# Fitting an antibody Fv to a YslB family protein

The surface in question is a patchwork. On this YslB family protein from Bacillaceae, the antibody covered a loop rich in serine and threonine, the helix that follows it, and two flanks. One flank, where strands meet a helix, lay under VH. The other, which includes the target's N-terminus, lay under VL.

Target sequence: MDKKEQTIYQSEEQVPLFGYHLIRNVLLHELLGKEHDHILYWTGKTIARSYPMSTITGIIDFFQKAGWGELEVKKQGKDEISFLLYPSVSKKQFNVSYQLEAGFLAEQIEKQTGCITETATTEKREYIQFSVKTDIKDTVQEGGILNY

Starting Fv: VH: QVQLQQSDAELVKPGASVKISCKASGYTLLLQFIHWVKQKPEQGLEWIGYINLLKGATKYNEKFKGKATLTADKSSSTAYMQLNSLTSEDSAVYFCKMQEPPYWGQGTTLTVSS VL: DIVMTQSQKFMSTSLGNRVSVTCKASQNIFSQLAWFQQKPGQSPKTLIYSASKRASGVPDRFTGSGSGTDFTLTINNVQSEDLAEYFCQQYYSLLLTFGGGTKLEIK

Co-folded model of the target and the binder:
Amino acid sequence: MDKKEQTIYQSEEQVPLFGYHLIRNVLLHELLGKEHDHILYWTGKTIARSYPMSTITGIIDFFQKAGWGELEVKKQGKDEISFLLYPSVSKKQFNVSYQLEAGFLAEQIEKQTGCITETATTEKREYIQFSVKTDIKDTVQEGGILNY
Amino acid sequence: QVQLQQSDAELVKPGASVKISCKASGYTLLLQFIHWVKQKPEQGLEWIGYINLLKGATKYNEKFKGKATLTADKSSSTAYMQLNSLTSEDSAVYFCKMQEPPYWGQGTTLTVSS
Amino acid sequence: DIVMTQSQKFMSTSLGNRVSVTCKASQNIFSQLAWFQQKPGQSPKTLIYSASKRASGVPDRFTGSGSGTDFTLTINNVQSEDLAEYFCQQYYSLLLTFGGGTKLEIK
């Protein structure tokens, strides 16, 4: 990581909400056109590869630092993690898509588990639900106490 | 919330092997990494390695390759560390700890004595 | 490997004072840092995770701050039970590394 990126990460400086909205919701929407959601999902994975997080709390902290909102775990199962996202910018939802966040979550969980992972989104009135599902192979569980 | 329960202290003879357990309770297996750490008196903490309880993947500190073998039982959420060819230098307290949350087990004291 | 450095190995203070224990990482670890307290004969106890979040049951006189490479554990209103060794640990990488520890004594 270069010194400029590290300085930006550590900064407490704020930017106007309208500026964020212009980039996230107006510019990206116009540039990406009909492929907007697909490209955002893929780009979310690219961002995750640049900012790998080995823990769920690391992911939650990244969401807060990136201004993506307050992320919390709703449910954690054997092959699925559900997250709720409460946007940090205002009580009302402003983003036209959450596929960027969805792709980021998919890649982070895939790197942590080593299992192919994808995220489905469900937009609710007050929050966004992310359903992050992994394709788990069960070969390591056979026979009780296991070796590889 | 989450607790790590380690097996009881061990007193063993040189040359023997020992297997220490670490059971996680109140936790799902999806993102569970269990780390093992060695601490001798007046020495710092030494990372031995980790095991991913979901995939069984392991990684070892080079110092402990050949000395330690990490295994797991996903169905019981239990990690194991086997230490082989024991010498007095292996006498220490061994901790398991979670990656997240970063909770510690209570420790297992290993004494290698003739 | 990510090297974790606690430059002060030993600190002395008086009851009621404020002390700061520092920890420096050799590369950016974002906020993926934990602070542990260890008393003689006991296992380490997690005080702080995610650089600034207190673990359950930890008094609010323990605070963590910093991100990136420079981190601080602050103990306000030091109590006699705070006599212990304090370690930082990064978990940005799964190859965990620990600071060398800082022993706190009370005069």
């Amino acid at each position: 990581m270069d010194k400029k990126e590290q300085t930006i990460y550590q900064s407490e400086e704020q930017v106007p909400l309208f500026g964020y909205h212009l980039i996230r919701n107006v510019l990206l929407h116009e540039l990406l056109g009909k492929e907007h959601d697909h490209i955002l999902y893929w780009t979310g994975k690219t961002i995750a590869r640049s900012y790998p997080m080995s823990t769920i709390t690391g992911i939650i902290d990244f969401f807060q630092k990136a201004g993506w909102g307050e992320l919390e775990v709703k449910k954690q199962g054997k092959d699925e993690i559900s997250f709720l996202l409460y946007p940090s910018v205002s009580k009302k939802q402003f983003n036209v898509s959450y596929q960027l966040e969805a792709g980021f979550l998919a890649e982070q969980i895939e790197k942590q588990t080593g299992c192919i992972t994808e995220t489905a989104t469900t937009e609710k009135r007050e929050y966004i639900q992310f359903s992050v599902k992994t394709d788990i192979k069960d070969t390591v569980q056979e026979g009780g106490i296991l070796n590889y | 919330q989450v607790q790590l329960q380690q097996s009881d202290a061990e007193l063993v003879k040189p040359g023997a092997s020992v297997k220490i357990s670490c059971k996680a309770s109140g936790y799902t297996l999806l993102l569970q990494f269990i780390h093992w750490v060695k601490q001798k008196p007046e020495q710092g903490l030494e990372w031995i390695g980790y095991i991913n309880l979901l995939k069984g993947a392991t990684k070892y500190n080079e110092k402990f390759k050949g000395k330690a073998t990490l295994t797991a039982d996903k169905s019981s959420s239990t990690a194991y560390m086997q230490l082989n060819s024991l010498t007095s230098e292996d006498s220490a307290v061994y901790f398991c700890k979670m990656q997240e949350p970063p909770y510690w087990g209570q420790g297992t004291t290993l004494t290698v004595s003739s | 490997d990510i090297v974790m450095t606690q430059s002060q190995k030993f600190m002395s203070t008086s009851l009621g004072n404020r002390v700061s224990v520092t920890c420096k990482a050799s590369q950016n670890i974002f906020s993926q840092l934990a602070w542990f307290q260890q008393k003689p004969g006991q296992s380490p106890k997690t005080l702080i995770y995610s650089a600034s979040k207190r673990a359950s049951g930890v008094p609010d006189r323990f605070t963590g701050s910093g991100s990136g490479t420079d981190f601080t554990l602050t103990i306000n209103n030091v109590q006699s039970e705070d006599l212990a060794e304090y370690f930082c640990q990064q978990y940005y990488s799964l190859l965990l590394t620990f600071g060398g520890g800082t022993k706190l004594e009370i005069k």

Residues are numbered sequentially along each chain, not by an antibody scheme, and binder residues are marked VH or VL. Nothing was measured at the bench: all structures and binding effects are computational predictions. A script chose the changes and applied each set to the running best, initially the starting Fv.

## CDR-H1 and the N-terminal flank

Trial 1 combined VH L30I + VL F30I, and computed binding went down. VH Leu30 had rested against the target's Lys78, Ile81 and Thr113, while VL Phe30 had covered its Met1, Tyr9, Tyr51 and Met53. The variant could not be placed reliably on the target. Losing a ring among those methionines and tyrosines may have hurt, but the two effects could not be separated.

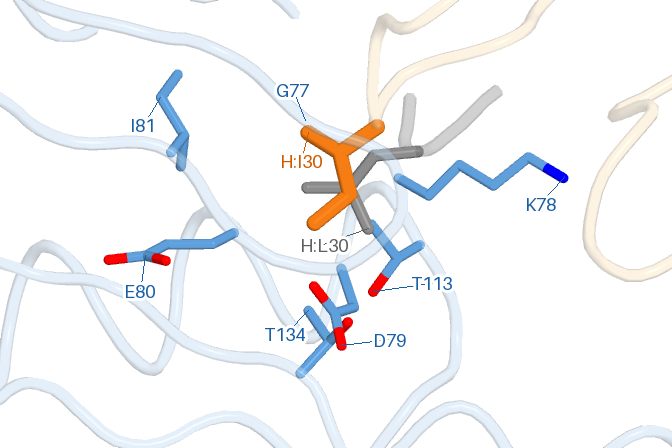
VH L30I near target Lys78, Ile81 and Thr113, with the old side chain gray, the new one orange and target residues blue. Each close-up shows one of several predicted models, with close polar atoms joined by dashes; the discussion ignores those that don't recur across predictions.

With VH T28G + L30Y, trial 2 was expected to be a weaker binder. VH Thr28 had only grazed target Gln76 and Gly77, and glycine made no lasting contact. The tyrosine kept the leucine's partners and added Asp79, while VH Lys55 reached target Thr139. These additions do not explain the decline; perhaps glycine made the loop too flexible.

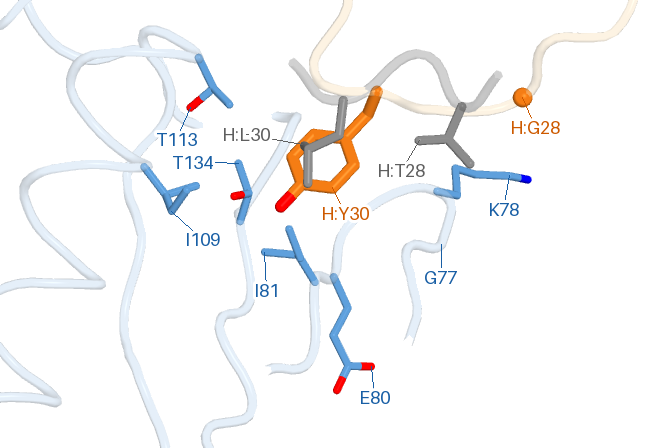
VH T28G + L30Y beside target Gly77, Lys78, Ile81 and Thr113.

Trial 3, VL F30E + Y91R, sent computed binding sharply down. Glutamate put a charge where VL Phe30 had met a largely hydrophobic patch. Arginine replaced a tyrosine that lay against target Thr55 and hydrogen-bonded to Ser54 through its own backbone. No dependable binding geometry emerged.

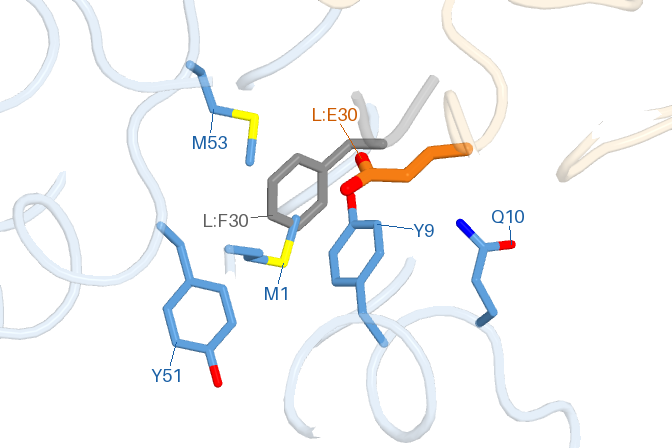
VL F30E among target Met1, Tyr9, Tyr51 and Met53.

Computed binding also fell in trial 4, VH L31S + L54F. VH Leu31 had nestled among target Ile56, Ile81, Gln112 and Thr113, and VH Leu54 had touched Ile136. The new arrangement was uncertain, though a small, polar serine would plausibly leave the first site underfilled.

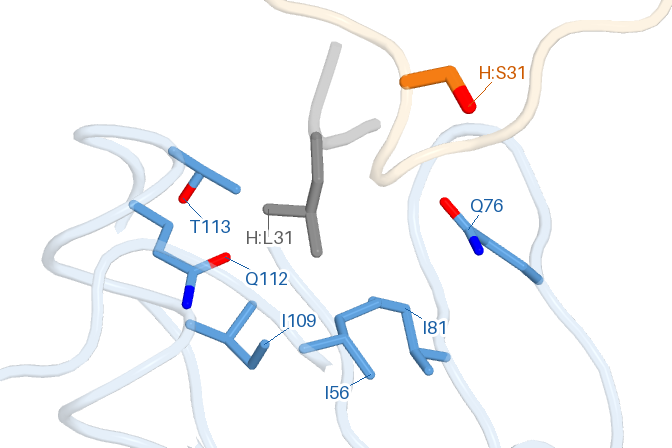
VH L31S, laid onto the earlier design's pose, near target Ile56, Ile81, Gln112 and Thr113.

VH T28V + L31G, in trial 5, was expected to be a much weaker binder. Again the complex was too uncertain to interpret. Valine replaced a marginal contact, whereas glycine removed a well-surrounded side chain altogether. Both trials that shrank VH Leu31 lost ground, suggesting that its bulk mattered, although each included another change. The starting Fv remained the running best.

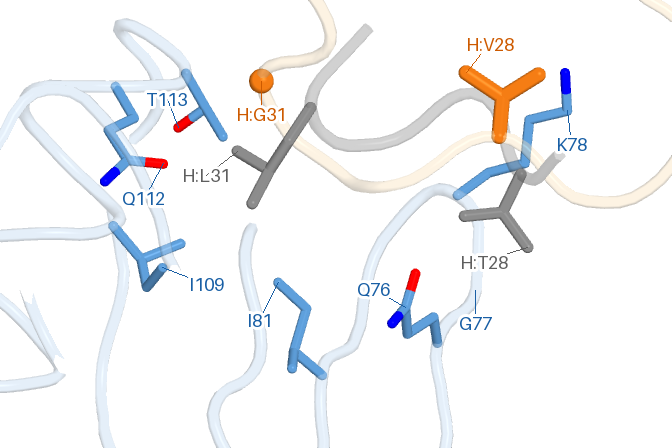
VH T28V + L31G with target Gln76, Gly77, Ile81 and Gln112.

## CDR-L3 and the VH loops

Trial 6 paired VH L29S + VL L94R, and computed binding went up. VH Leu29 had lacked a consistent partner, but serine sat against target Gln76 and hydrogen-bonded to it. VL position 94 left target Ser54, with the longer arginine reaching Tyr148 at the C-terminus. Both changes replaced greasy side chains with polar ones, and either may have helped. This became the running best.

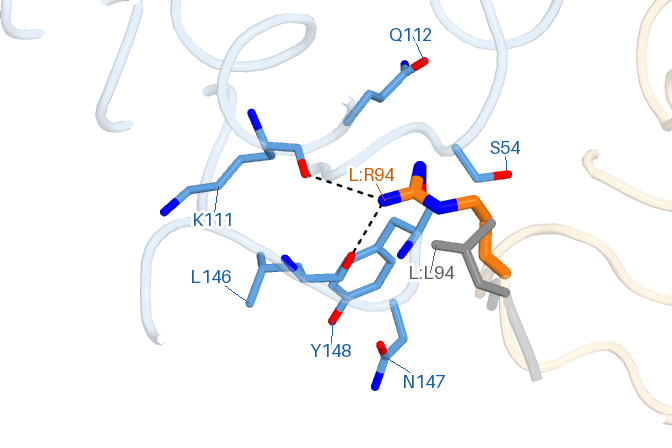
VL L94R near target Ser54, Gln112 and Tyr148.

In trial 7, VH S29V + VL Y91R left computed binding about level. Valine still touched target Gln76 but could not make serine's hydrogen bond; the backbone of VH Leu31 bonded there instead. VH Leu30 lost touch with target Asp79. VL Arg91 gave up the Thr55 contact while preserving the backbone bond to Ser54. That tolerance casts suspicion on VL F30E in trial 3, although the backgrounds differed. Neither change was kept.

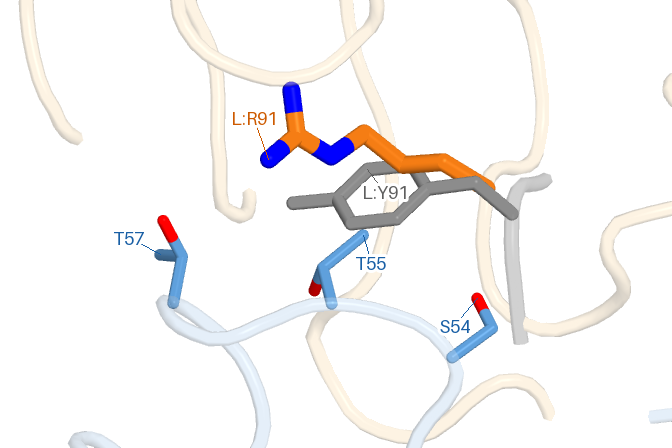
VL Y91R beside target Ser54, Thr55 and Thr57.

Trial 8 brought VH K55R + VL S93V, with little difference in computed binding. VH Lys55 had hydrogen-bonded to target Thr139 and the Ile136 backbone. Arginine bonded to the Thr113 backbone instead and stayed against Cys115. VL position 93, previously just brushing Ser54, settled against target Asn147 and Tyr148, forming a backbone-to-backbone bond with the latter. VH Tyr27 gained target Gln76 as VH Leu30 lost Ile81. The exchanges apparently balanced, and the running best stood.

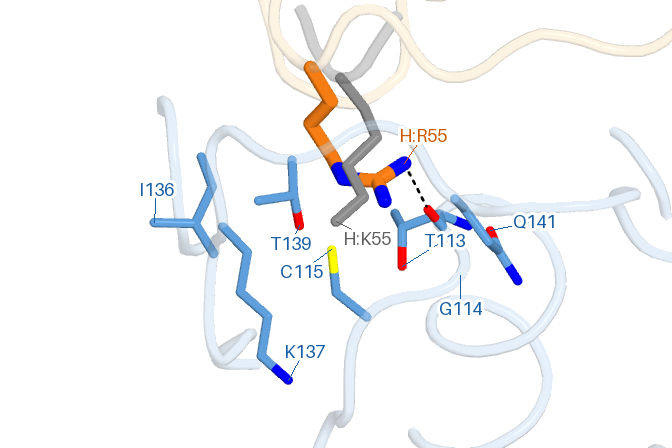
VH K55R near target Thr113, Cys115, Ile136 and Thr139.

## CDR-H3 and the central loop

VH L30I + Q99H made trial 9 a stronger binder by prediction. VH Gln99 had simply leaned on target Thr55. Histidine, whose ring can donate and accept hydrogen bonds, lay against Ser54 and bonded to both its side chain and its backbone. Meanwhile VH Ile30 kept only Thr113, giving up the leucine's backbone bond to Gly77 and contacts with Lys78, Asp79 and Ile81. VH Glu100 also stopped resting against target Thr57. The histidine bonds offer a tempting but unproven explanation. Both changes entered the running best.

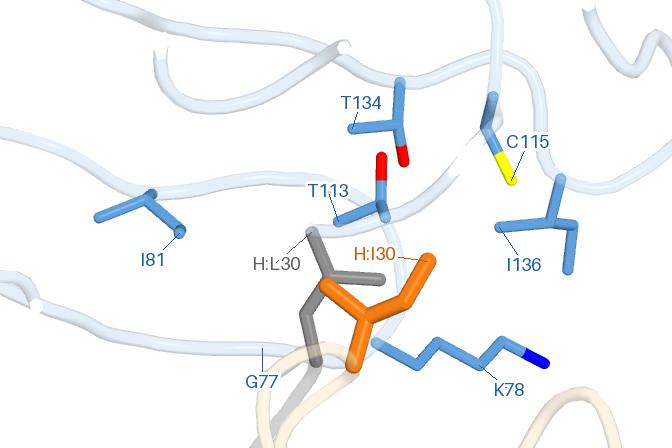
VH L30I with target Gly77, Lys78, Ile81 and Thr113.

Computed binding rose again with VH P102F + VL S93T in trial 10. VH Pro102 had no regular target contact, and phenylalanine only skimmed Thr57. VL Ser93 had bonded to the target's Tyr148 backbone, whereas threonine merely brushed Ser54. VH His99 did gain contact with target Thr55, but the changed residues' own contacts hardly explain the rise. Replacing proline may have let CDR-H3 settle differently. This became the running best, and in its model VH Ile30 lay more extensively against the target's strands, while VL Arg94 engaged Gln112.

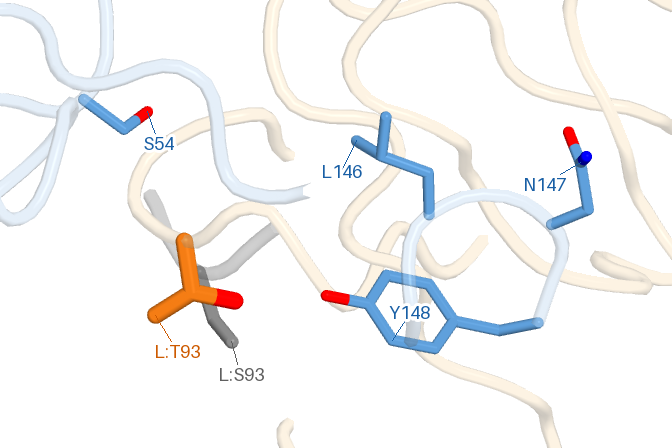
VL S93T near target Ser54, Asn147 and Tyr148.

Trial 11 made two conservative-looking changes, VH I30L + E100D, and computed binding dropped steeply. VH Glu100 had lain against target Thr55 and Ile56, hydrogen-bonding to the Thr57 side chain and the backbones of Ile56 and Thr57. Exposed backbone amides at the start of a helix suit a carboxylate well. Aspartate, one carbon shorter, lost those bonds, probably for lack of reach. VH Leu30 kept the Gly77 backbone bond, lost the one to Gln76, and traded Asp79, Glu80 and Ile109 for Lys78 and Thr113. VL Gln32 gained a bond to target Thr55. Since leucine had served in earlier designs, aspartate is the likelier cause.

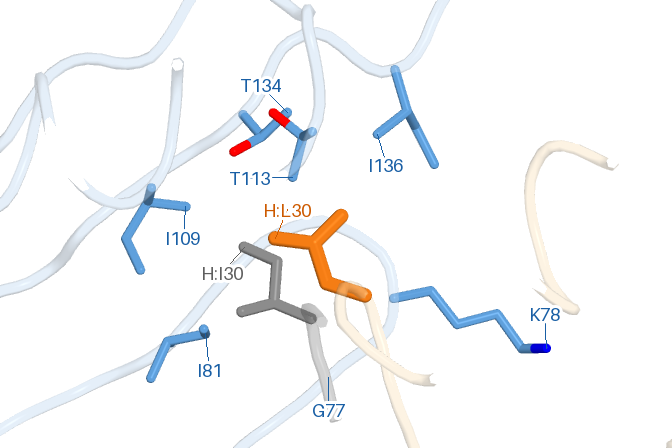
VH I30L among target Gly77, Lys78, Ile81, Ile109 and Thr134.

VH H99Q + VL F30L, trial 12, was expected to bind about as well as the running best. Glutamine retained contact with target Thr55 and bonded to the Ser54 backbone rather than its side chain. VL Leu30 kept target Met1 and Tyr9, exchanging Tyr51 for Gln10, and VH Leu31 picked up Thr113. Neither histidine nor an aromatic ring seemed indispensable here, provided a hydrogen-bonding residue and a hydrophobic one took their places. The changes were not carried forward.

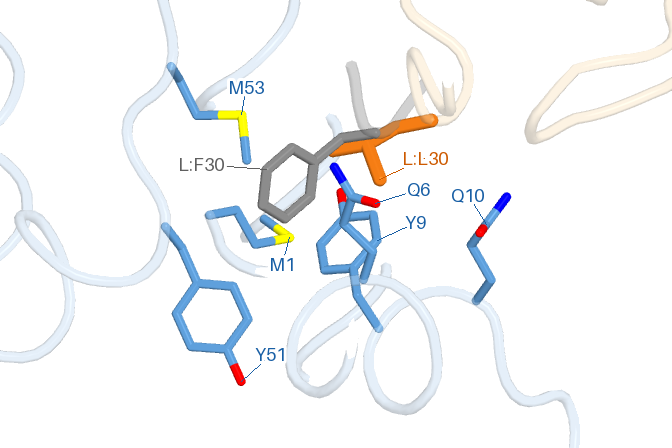
VL F30L beside target Met1, Tyr9, Gln10 and Tyr51.

## Around Ser54 and the following helix

For trial 13, VL Y92V + R94S, computed binding declined. VL Tyr92 had bonded through its backbone to target Ser54, and VL Arg94 had lain against Gln112, bonding to its side chain and backbone. Valine only grazed Pro52 and Ser54, and serine fell short of Gln112. VL Phe30 and Gln32 made new contacts with target Pro52, apparently too little to compensate.

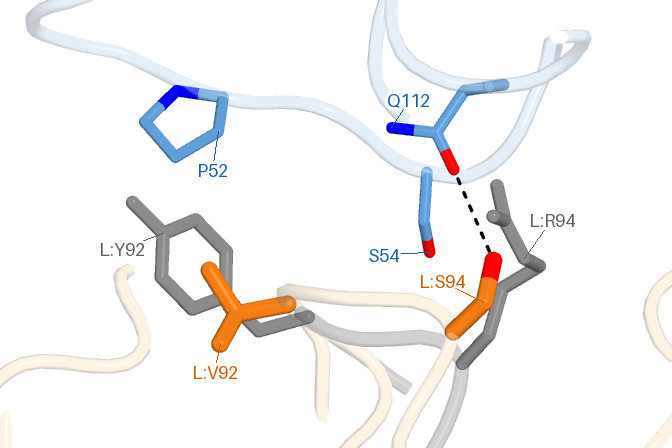
VL Y92V + R94S with target Pro52, Ser54 and Gln112.

Trial 14, VH H99S + E100M, was expected to be a far weaker binder. The model offered no trustworthy placement. Serine is much shorter than the histidine that met target Ser54, and methionine has length but no carboxylate to cap the helix at Ile56 and Thr57. Together with trial 11, this suggests that VH position 100 needed both reach and hydrogen-bond acceptors.

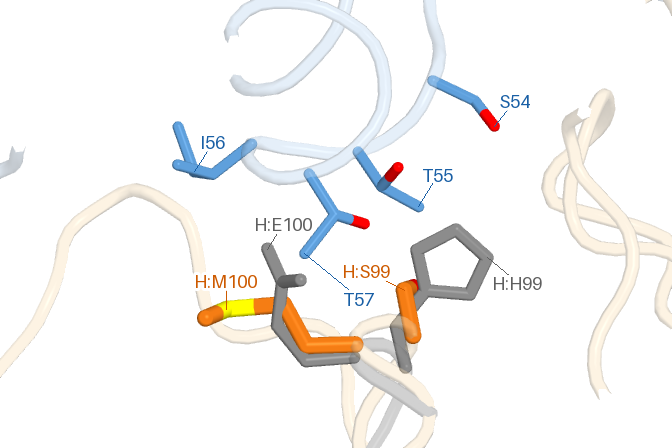
VH H99S + E100M facing target Ser54, Thr55, Ile56 and Thr57.

A large fall in computed binding followed VH G56W + VL K53F in trial 15. Neither glycine nor tryptophan engaged the target consistently. VL Lys53, however, had formed a salt bridge with target Asp61, and uncharged phenylalanine only skirted Asp61 and Gln64. VH Glu100 also lost its Ile56 contact and its bond to the Thr57 backbone. VH Leu54 gained target Thr113 and Ile136, and VL Ser67 gained Gln10, suggesting a shifted fit. The lost salt bridge is a plausible cause, though tryptophan could have distorted CDR-H2.

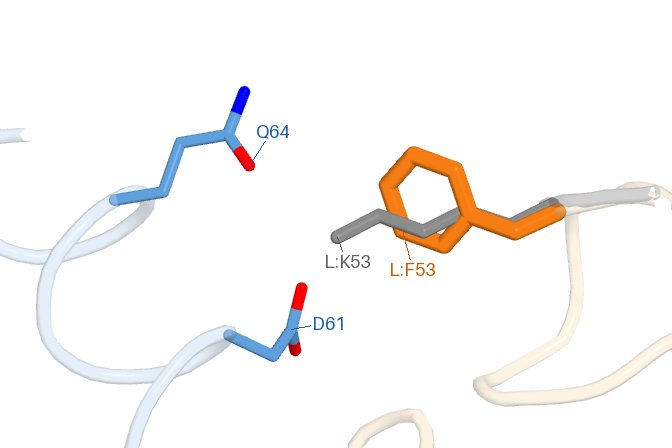
VL K53F beside target Asp61 and Gln64.

Trial 16 introduced VL Y92T + T93I, and computed binding went down heavily. VL position 93 only brushed target Ser54 before and after, but position 92 lost its backbone bond to that residue. Both replacements tried for VL Tyr92 branched at the beta carbon and lost this bond, hinting that the side chain helped position the backbone.

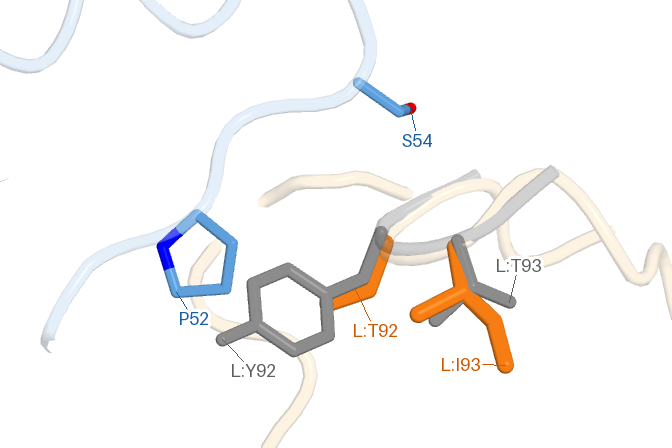
VL Y92T + T93I near target Pro52 and Ser54.

## The whole interface

The best design overall came from trial 10, carrying VH L29S + L30I + Q99H + P102F and VL S93T + L94R. It was expected to be a much stronger binder than the starting Fv, and its interface was modelled with confidence.

Final Fv: VH: QVQLQQSDAELVKPGASVKISCKASGYTSILQFIHWVKQKPEQGLEWIGYINLLKGATKYNEKFKGKATLTADKSSSTAYMQLNSLTSEDSAVYFCKMHEPFYWGQGTTLTVSS VL: DIVMTQSQKFMSTSLGNRVSVTCKASQNIFSQLAWFQQKPGQSPKTLIYSASKRASGVPDRFTGSGSGTDFTLTINNVQSEDLAEYFCQQYYTRLLTFGGGTKLEIK

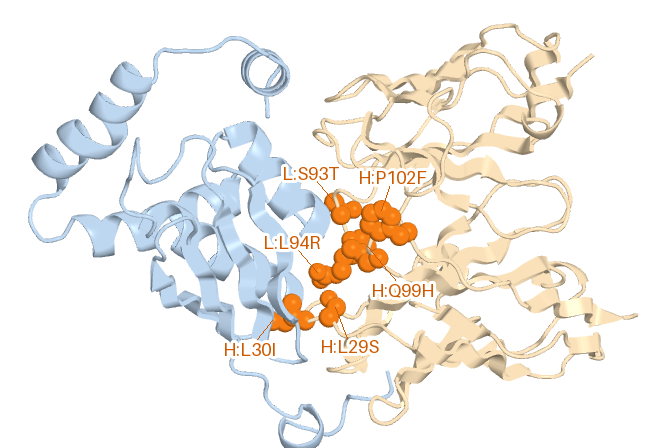
The final complex, with the target pale blue, the binder pale orange and side chains that differ from the start as orange spheres.

Because changes came in pairs, what this target wants remains an inference. Along its Ser54 to Thr57 stretch, the predictions favor glutamate at VH 100, histidine or glutamine at VH 99, and backbone bonds from VL 91 and 92, with tyrosine retained at 92. Target Asp61 appears to want the positive charge of lysine at VL 53.

On the flanks, the predictions favor isoleucine or leucine at VH 30 and leucine at VH 31, against the surface around target Ile81 and Ile109. Phenylalanine or leucine suits VL 30, over target Met1 and Tyr9. Serine at VH 29 and arginine at VL 94 supply polar partners for target Gln76 and Gln112. VH Phe102 and VL Thr93 came with a predicted gain, but without a clear role in contact.

The predictions argue against shrinking VH Leu31, shortening or neutralizing VH Glu100, putting a negative charge at VL 30, removing the charge at VL 53, and placing beta-branched residues at VL 92.